Client: A phenylalanine sits between a proline and an aspartate in a loop of this bacterial DUF2829 domain-containing protein. How does a minibinder fare against that site?

The target is MPHNMGFDEALVLLKQGHKLSRVQFRDTCYISVQVPDENSKMSVPYLYMTKKIHKDTTNEKVINFPFDPSCESIFAEDWYVVDSPAF

The starting binder is PPNLSPAQRAFIERAERDLRDFATRQGLSKEQQAEAFALLEPFLDALRQLDRERASLAAEVILLRPPFNDIGVAAVNVLDDPEIDEFFAQN

Folding the sequences together gives this model.
Amino acid sequence: MPHNMGFDEALVLLKQGHKLSRVQFRDTCYISVQVPDENSKMSVPYLYMTKKIHKDTTNEKVINFPFDPSCESIFAEDWYVVDSPAF
Amino acid sequence: PPNLSPAQRAFIERAERDLRDFATRQGLSKEQQAEAFALLEPFLDALRQLDRERASLAAEVILLRPPFNDIGVAAVNVLDDPEIDEFFAQN
Repeated sequence: MPHNMGFDEALVLLKQGHKLSRVQFRDTCYISVQVPDENSKMSVPYLYMTKKIHKDTTNEKVINFPFDPSCESIFAEDWYVVDSPAF
Repeated sequence: PPNLSPAQRAFIERAERDLRDFATRQGLSKEQQAEAFALLEPFLDALRQLDRERASLAAEVILLRPPFNDIGVAAVNVLDDPEIDEFFAQN
């Protein structure tokens, strides 16, 4: 499994339907592309993050929200594919 | 405000330093960096007050507000750190 790819490679894989994260995120979340279909309200694809919060508590939950990568993320080289997310 | 132990003080100082340093590395304009610091301050204040609920809500506000998603991940990860339960239990 390749690790430490740049965002250019990560974006290609995201567009193919893969889920990606960064080592800096400490295996707490991943990024996906939402591609609109005939039932969608959004007209264009967008990046979103899936993240578990309040981990290991009774209030643990998974949230999904739009992801706008910072320049640090865009120029990062620690992107990797998430094959089997636990959430 | 609660009296923080030396360990609690050290944790907060480390978290604050790491988060502010992280915010400066996001490639934001000076105005956006000031906004990021303003968003971080309620989170850090909640930690100083040992108020877990306020800290959680403040971190979530940062997490859900572009362009601050990455900074929000870092703030939530402070709360998901295994040592956080000891931080809150010491007072």

Consultant: All structures and binding changes here come from computer prediction, not laboratory measurement. The starting binder has no reliable pose. Each design mutates the best binder so far, the reference.

Client: What does Asp21Ser + Pro67Gly do?

Consultant: Predicted binding is stronger, making this the reference. Ser21, in helix 1, finds no lasting partner, but Gly67, in a loop, forms a backbone hydrogen bond to target Asp68. Glycine offers flexibility and an amide hydrogen that proline lacks, which may help.

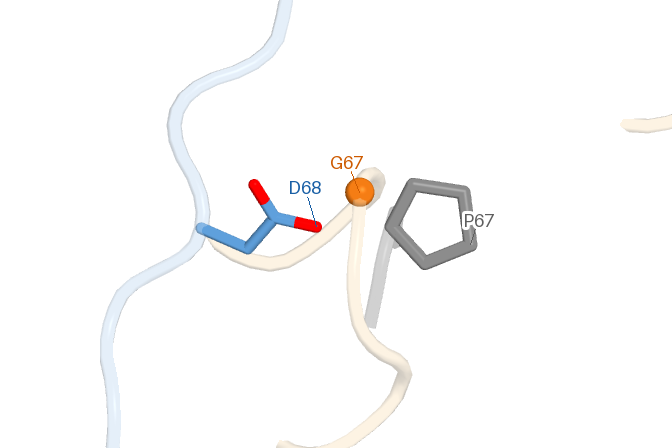
Pro67Gly beside target Asp68, with old side chains gray, new ones orange and target residues blue. Only one of the repeated predictions is pictured each time, with dashes for its possible hydrogen bonds; some don't hold up in repeat predictions, and the text doesn't count them.

Client: And Phe22Gln + Arg25His + Asp80Gln?

Consultant: It scores below the reference, and the pose becomes uncertain. In the reference, Phe22 rests against target Gln24 and Glu72, Arg25 forms a salt bridge with that glutamate, and Asp80, in helix 4, meets target Lys55. Losing the ring or either charge could be responsible.

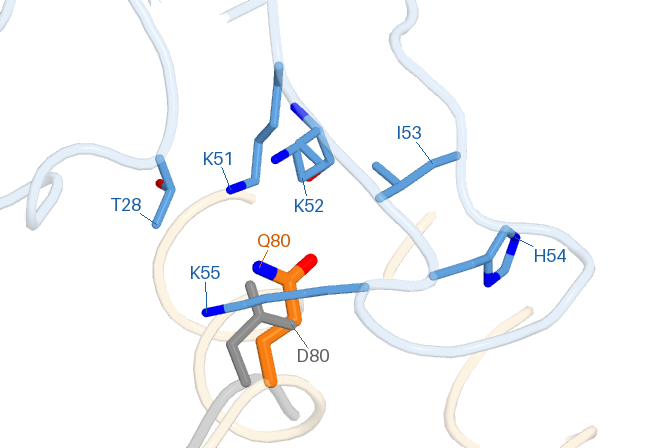
Asp80Gln with target Thr28 and Lys51 through Lys55.

Client: What about Val61Glu + Asp70Glu + Val76Asp?

Consultant: This is expected to enhance affinity greatly, and becomes the reference. In helix 4, Glu70 keeps the aspartate's contacts, including hydrogen bonds to target Ser70 and Ser73, while its longer side chain also reaches target Phe67 and pairs with target Arg22. Asp76 adds a salt bridge to target Lys51, which valine merely lay against. Position 61, in helix 3, has no steady contact either way. The new helix 4 contacts plausibly explain the gain, though no mutation is isolated.

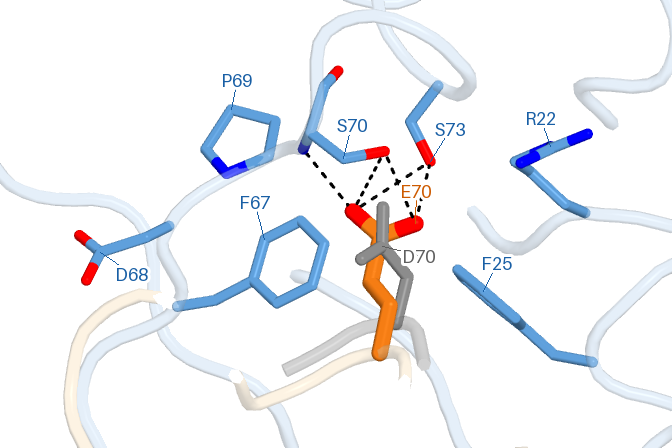
Asp70Glu with target Arg22, Phe25, Phe67, Ser70 and Ser73.

Client: How does Leu57Glu + Gly67Pro + Asn77Asp fare?

Consultant: It is predicted to be very damaging, leaving no dependable pose. Leu57, in helix 3, only grazes target His54 in the reference, and Asn77, in helix 4, leans on target Arg26. Restoring proline may disrupt the backbone hydrogen bond to target Asp68.

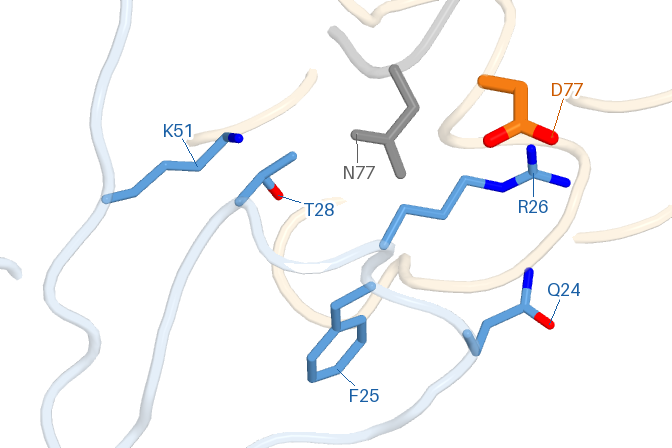
Asn77Asp laid onto the reference pose, near target Gln24, Phe25 and Arg26.

Client: Suppose we take Asn69Leu + Glu70Thr + Asp76Tyr?

Consultant: Predicted binding is far weaker, with no settled placement. Asn69, in helix 4, normally sits against target Phe65 and Phe67 and hydrogen-bonds to the backbone of target Asp68. Leucine's side chain cannot make that bond, threonine lacks glutamate's reach, and tyrosine lacks the charge for target Lys51.

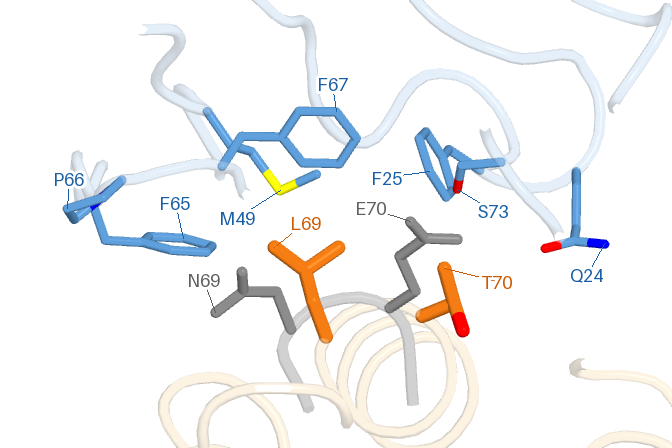
Glu70Thr and Asn69Leu with target Phe25, Phe65, Phe67 and Ser73.

Client: What happens with Arg25Lys + Glu60Trp + Asp76Gln?

Consultant: It is a much poorer predicted binder. Lys25 hardly reaches target Glu72, arginine's salt-bridge partner. In helix 3, Trp60 keeps contact with target Ile53 and adds target Ile63, but loses the hydrogen bond to target His54. Gln76 touches target Lys51 and Ile53 without a salt bridge, and Glu70 parts from target Arg22. Extra packing apparently cannot replace these polar links.

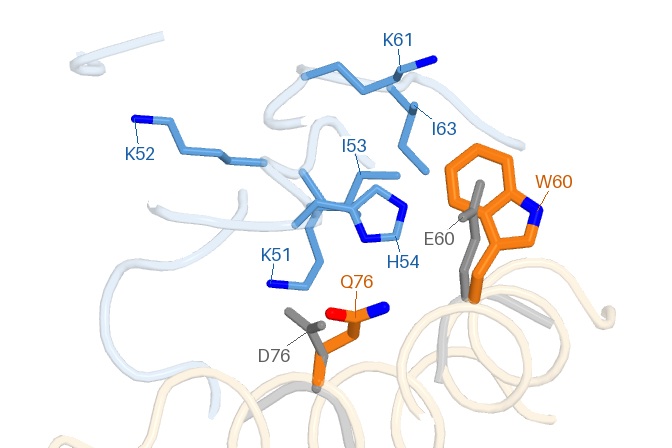
Glu60Trp and Asp76Gln with target Lys51, Ile53, His54 and Ile63.

Client: And Pro66Ile + Glu70Phe?

Consultant: This is expected to reduce affinity sharply, and no reliable pose emerges. Pro66, in the loop, only brushes target Asp68, so the loss of Glu70 is the likelier cause. Phenylalanine might suit the neighboring target rings, but its side chain cannot hydrogen-bond to the serines.

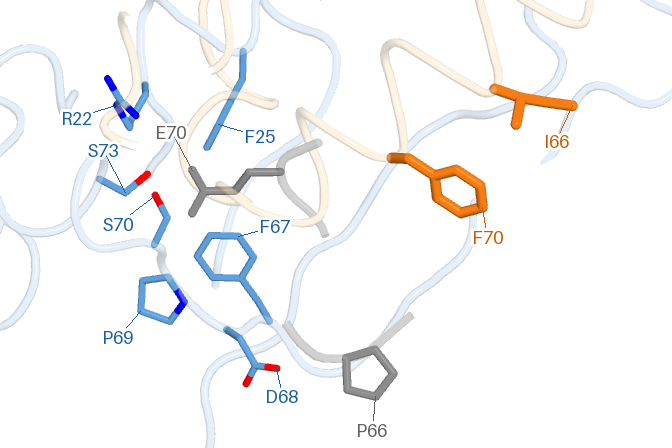
Glu70Phe and Pro66Ile laid onto the reference pose, near target Phe25, Phe67, Asp68 and Ser70.

Client: What of Phe22Asn + Gly27Val + Asn77Trp?

Consultant: It scores below the reference. Trp77 spreads across target Gln24, Phe25 and Arg26, hydrogen-bonding to the Phe25 backbone. However, Asn22 loses contact with target Gln24, Val27 lacks the loop glycine's faint touch on target Cys71, and binder Val73 comes off target Phe25 and Cys29. The bulky ring may displace its neighbor.

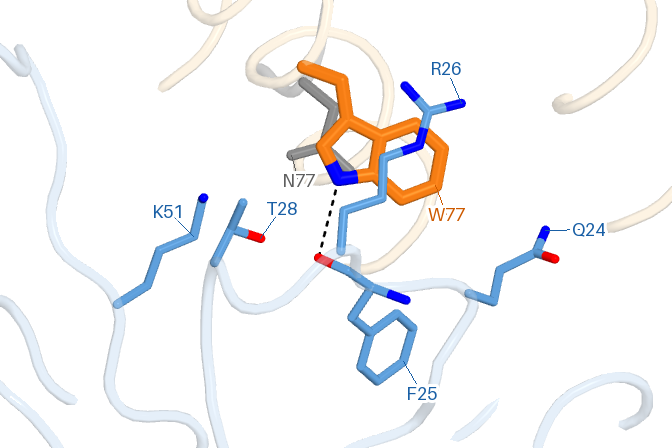
Asn77Trp with target Gln24, Phe25 and Arg26.

Client: How about Leu57Glu + Asn77Asp?

Consultant: Predicted binding is weaker. Both positions keep their contacts, and Asp80 gains a salt bridge to target Lys55, while binder Gln26 and Val73 lose packing on target Ser70 and Cys29. The contacts give no clear explanation. Still, this pair holds a pose, whereas with Gly67Pro added it did not and fared much worse, which isolates proline as harmful there.

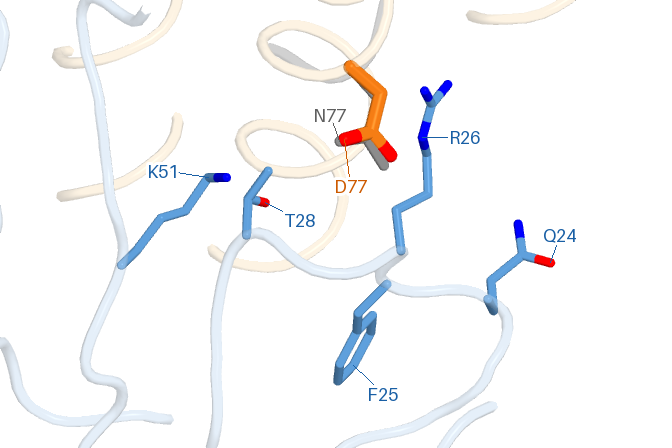
Asn77Asp with target Gln24, Phe25, Arg26 and Thr28.

Client: What does Arg25Tyr + Glu60Tyr give?

Consultant: It is predicted to be highly damaging. Tyr25 gives up the salt bridge to target Glu72. Tyr60, like tryptophan, lies against target Ile53 and Ile63 without bonding to target His54. Again, aromatic bulk seems a poor exchange for polar pairing, though either position could be responsible.

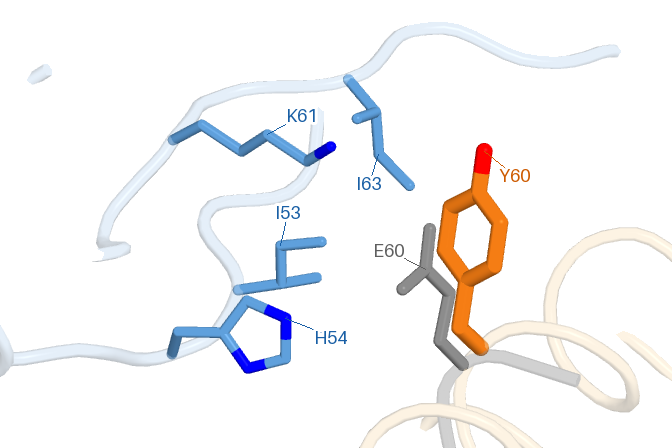
Glu60Tyr with target Ile53, His54, Lys61 and Ile63.

Client: And Gly27Tyr + Pro66Asn + Asn77Gln?

Consultant: It scores far below the reference. Asn66 gains a hydrogen bond to target Asp68, and Gln77 another to the backbone of target Gln24, while Tyr27 finds no stable partner. Meanwhile, binder Phe22, Gln26 and Glu70 lose packing on target Gln24, Ser70 and Phe25, respectively. The new bonds may come at the expense of overall fit.

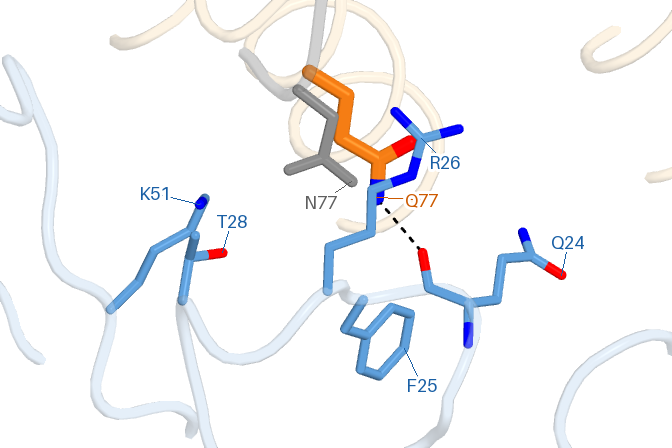
Asn77Gln with target Gln24, Phe25 and Arg26.

Client: Where does Asp76Trp + Asn77Asp + Asp80Gln land?

Consultant: It is a far poorer predicted binder. Trp76 covers target Lys51, Ile53 and His54 but forfeits the salt bridge. Asp77 only skims target Arg26, and Gln80 remains marginal near target Lys55. Glu60 loses its bond to target His54 and Val73 leaves target Lys51, suggesting that tryptophan crowds this patch.

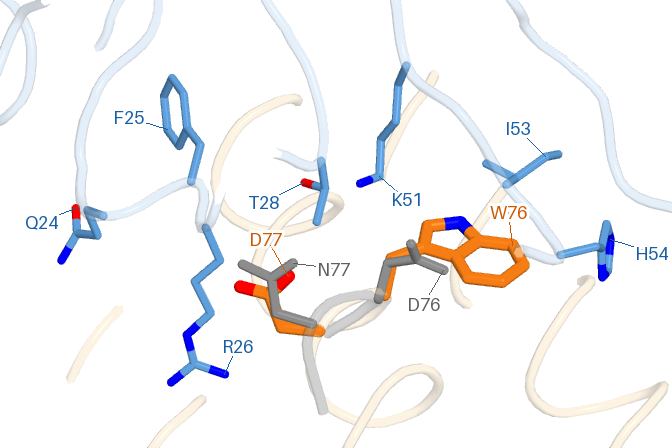
Asn77Asp and Asp76Trp with target Arg26, Lys51, Ile53 and His54.

Client: What about Leu64Ala + Asn69Thr + Glu70Gln?

Consultant: Predicted binding is much weaker, and the placement is unreliable. Leu64, in helix 3, and Asn69 both rest on target Phe65 in the reference, and their replacements probably cover it less well. Glutamine keeps glutamate's length without its charge, but its own effect cannot be separated.

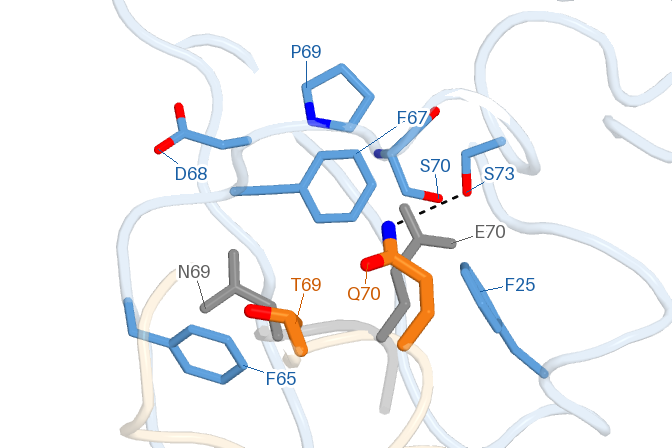
Glu70Gln and Asn69Thr with target Phe65, Phe67, Asp68 and Ser70.

Client: How does Ser56Arg + Leu57Glu compare?

Consultant: It is expected to reduce affinity. In helix 3, Arg56 settles against target His54, which serine scarcely reached, while Glu57 loses leucine's faint contact with it. These small changes do not explain the decline.

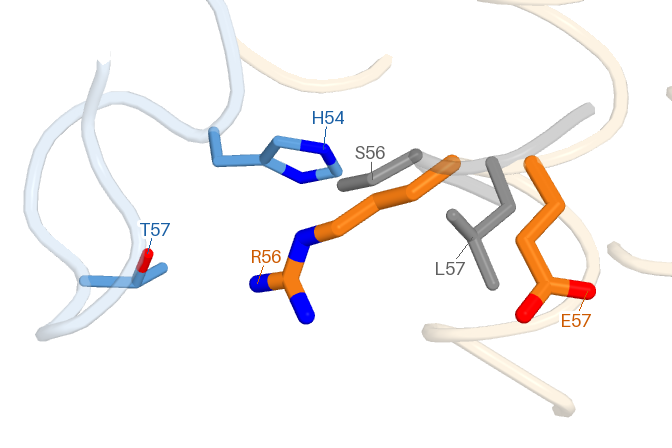
Ser56Arg and Leu57Glu with target His54 and Thr57.

Client: And Gly27Met + Ser56His + Leu57Asp?

Consultant: This is predicted to be advantageous and becomes the reference. His56 lies against target His54, Asp57 just grazes it, and Met27 has no steady partner. Asp80 gains a salt bridge to target Lys55, despite nearing target Asp27, while Glu70 loses its bridge to target Arg22. Contact with His54 and the Lys55 bridge both appeared in poorer designs too, so the cause remains uncertain.

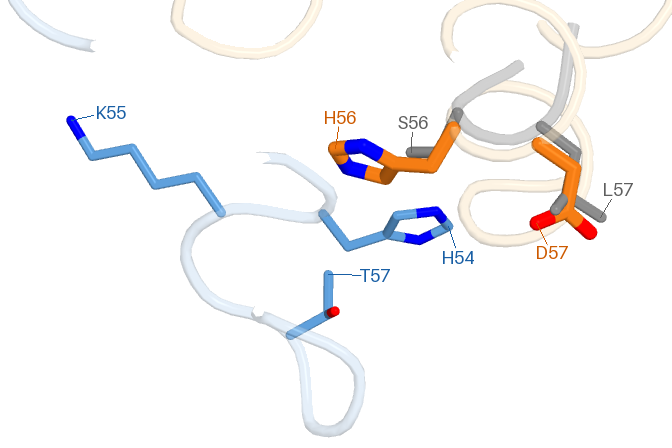
Ser56His and Leu57Asp with target His54, Lys55 and Thr57.

Client: What does Phe22Tyr + Glu53Gln + Leu63Asp do?

Consultant: It scores far below the new reference, without a trustworthy pose. In that reference, Phe22 only brushes target Gln24 and Glu72, and Glu53 scarcely meets target Asn59. Leu63, in helix 3, nestles against target Lys51 and Phe65, so putting a charge in that largely nonpolar contact is the likeliest problem.

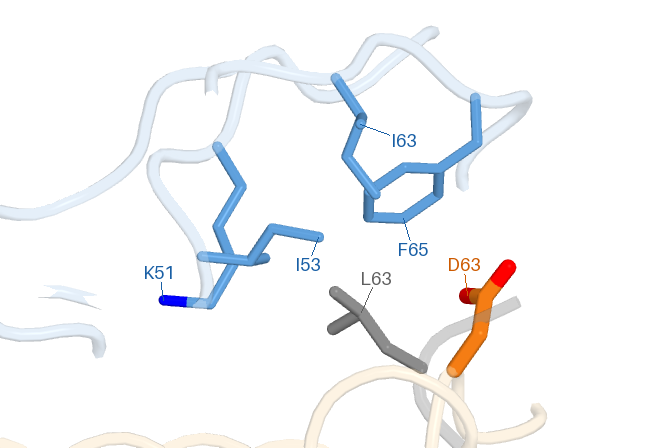
Leu63Asp laid onto the reference pose, near target Lys51, Ile53, Ile63 and Phe65.

Client: Which design is best overall?

Consultant: The one carrying Asp21Ser + Gly27Met + Ser56His + Leu57Asp + Val61Glu + Pro67Gly + Asp70Glu + Val76Asp. Its modelled interface is confident, and its predicted binding is far stronger than the starting binder's.

Its sequence is PPNLSPAQRAFIERAERDLRSFATRQMLSKEQQAEAFALLEPFLDALRQLDRERAHDAAEEILLRPGFNEIGVAADNVLDDPEIDEFFAQN

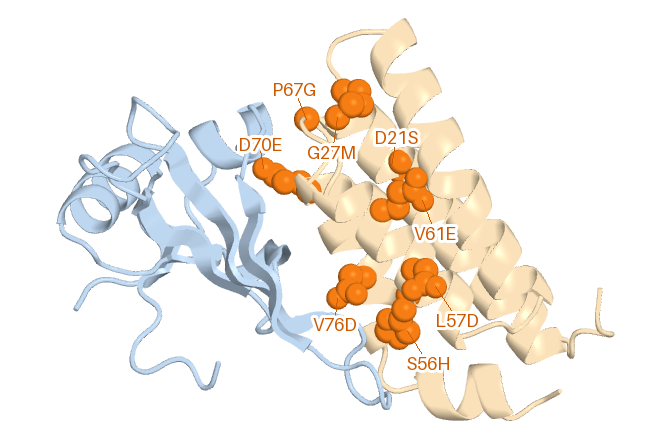
The final complex, with target pale blue, binder pale orange and side chains that differ from the start as orange spheres.

Client: So what does this target want?

Consultant: The predictions favor nonpolar packing held by well-placed polar groups, mainly from helices 3 and 4. Leu63 and Leu64 cover target Phe65, and Val73 meets target Phe25 and Met49. Gly67 and the small amide Asn69 bond to target Asp68. Glu70 lies against target Phe25 and Phe67 while bonding to target Ser70 and Ser73; its Arg22 bridge appears dispensable.

Around that core, they favor acids at binder positions 60, 76 and 80, facing target His54, Lys51 and Lys55. His56 rests on target His54, Asn77 on target Arg26, and Gln26 bonds to target Ser70 and Glu72.

They argue against proline at binder position 67 and, less certainly because mutations came in groups, against replacing Arg25, Asn69, Glu70 or Asn77, a charge at 63, and aromatics at 60 or 76. Added contacts seem to be a poor trade when they displace existing packing or polar bonds.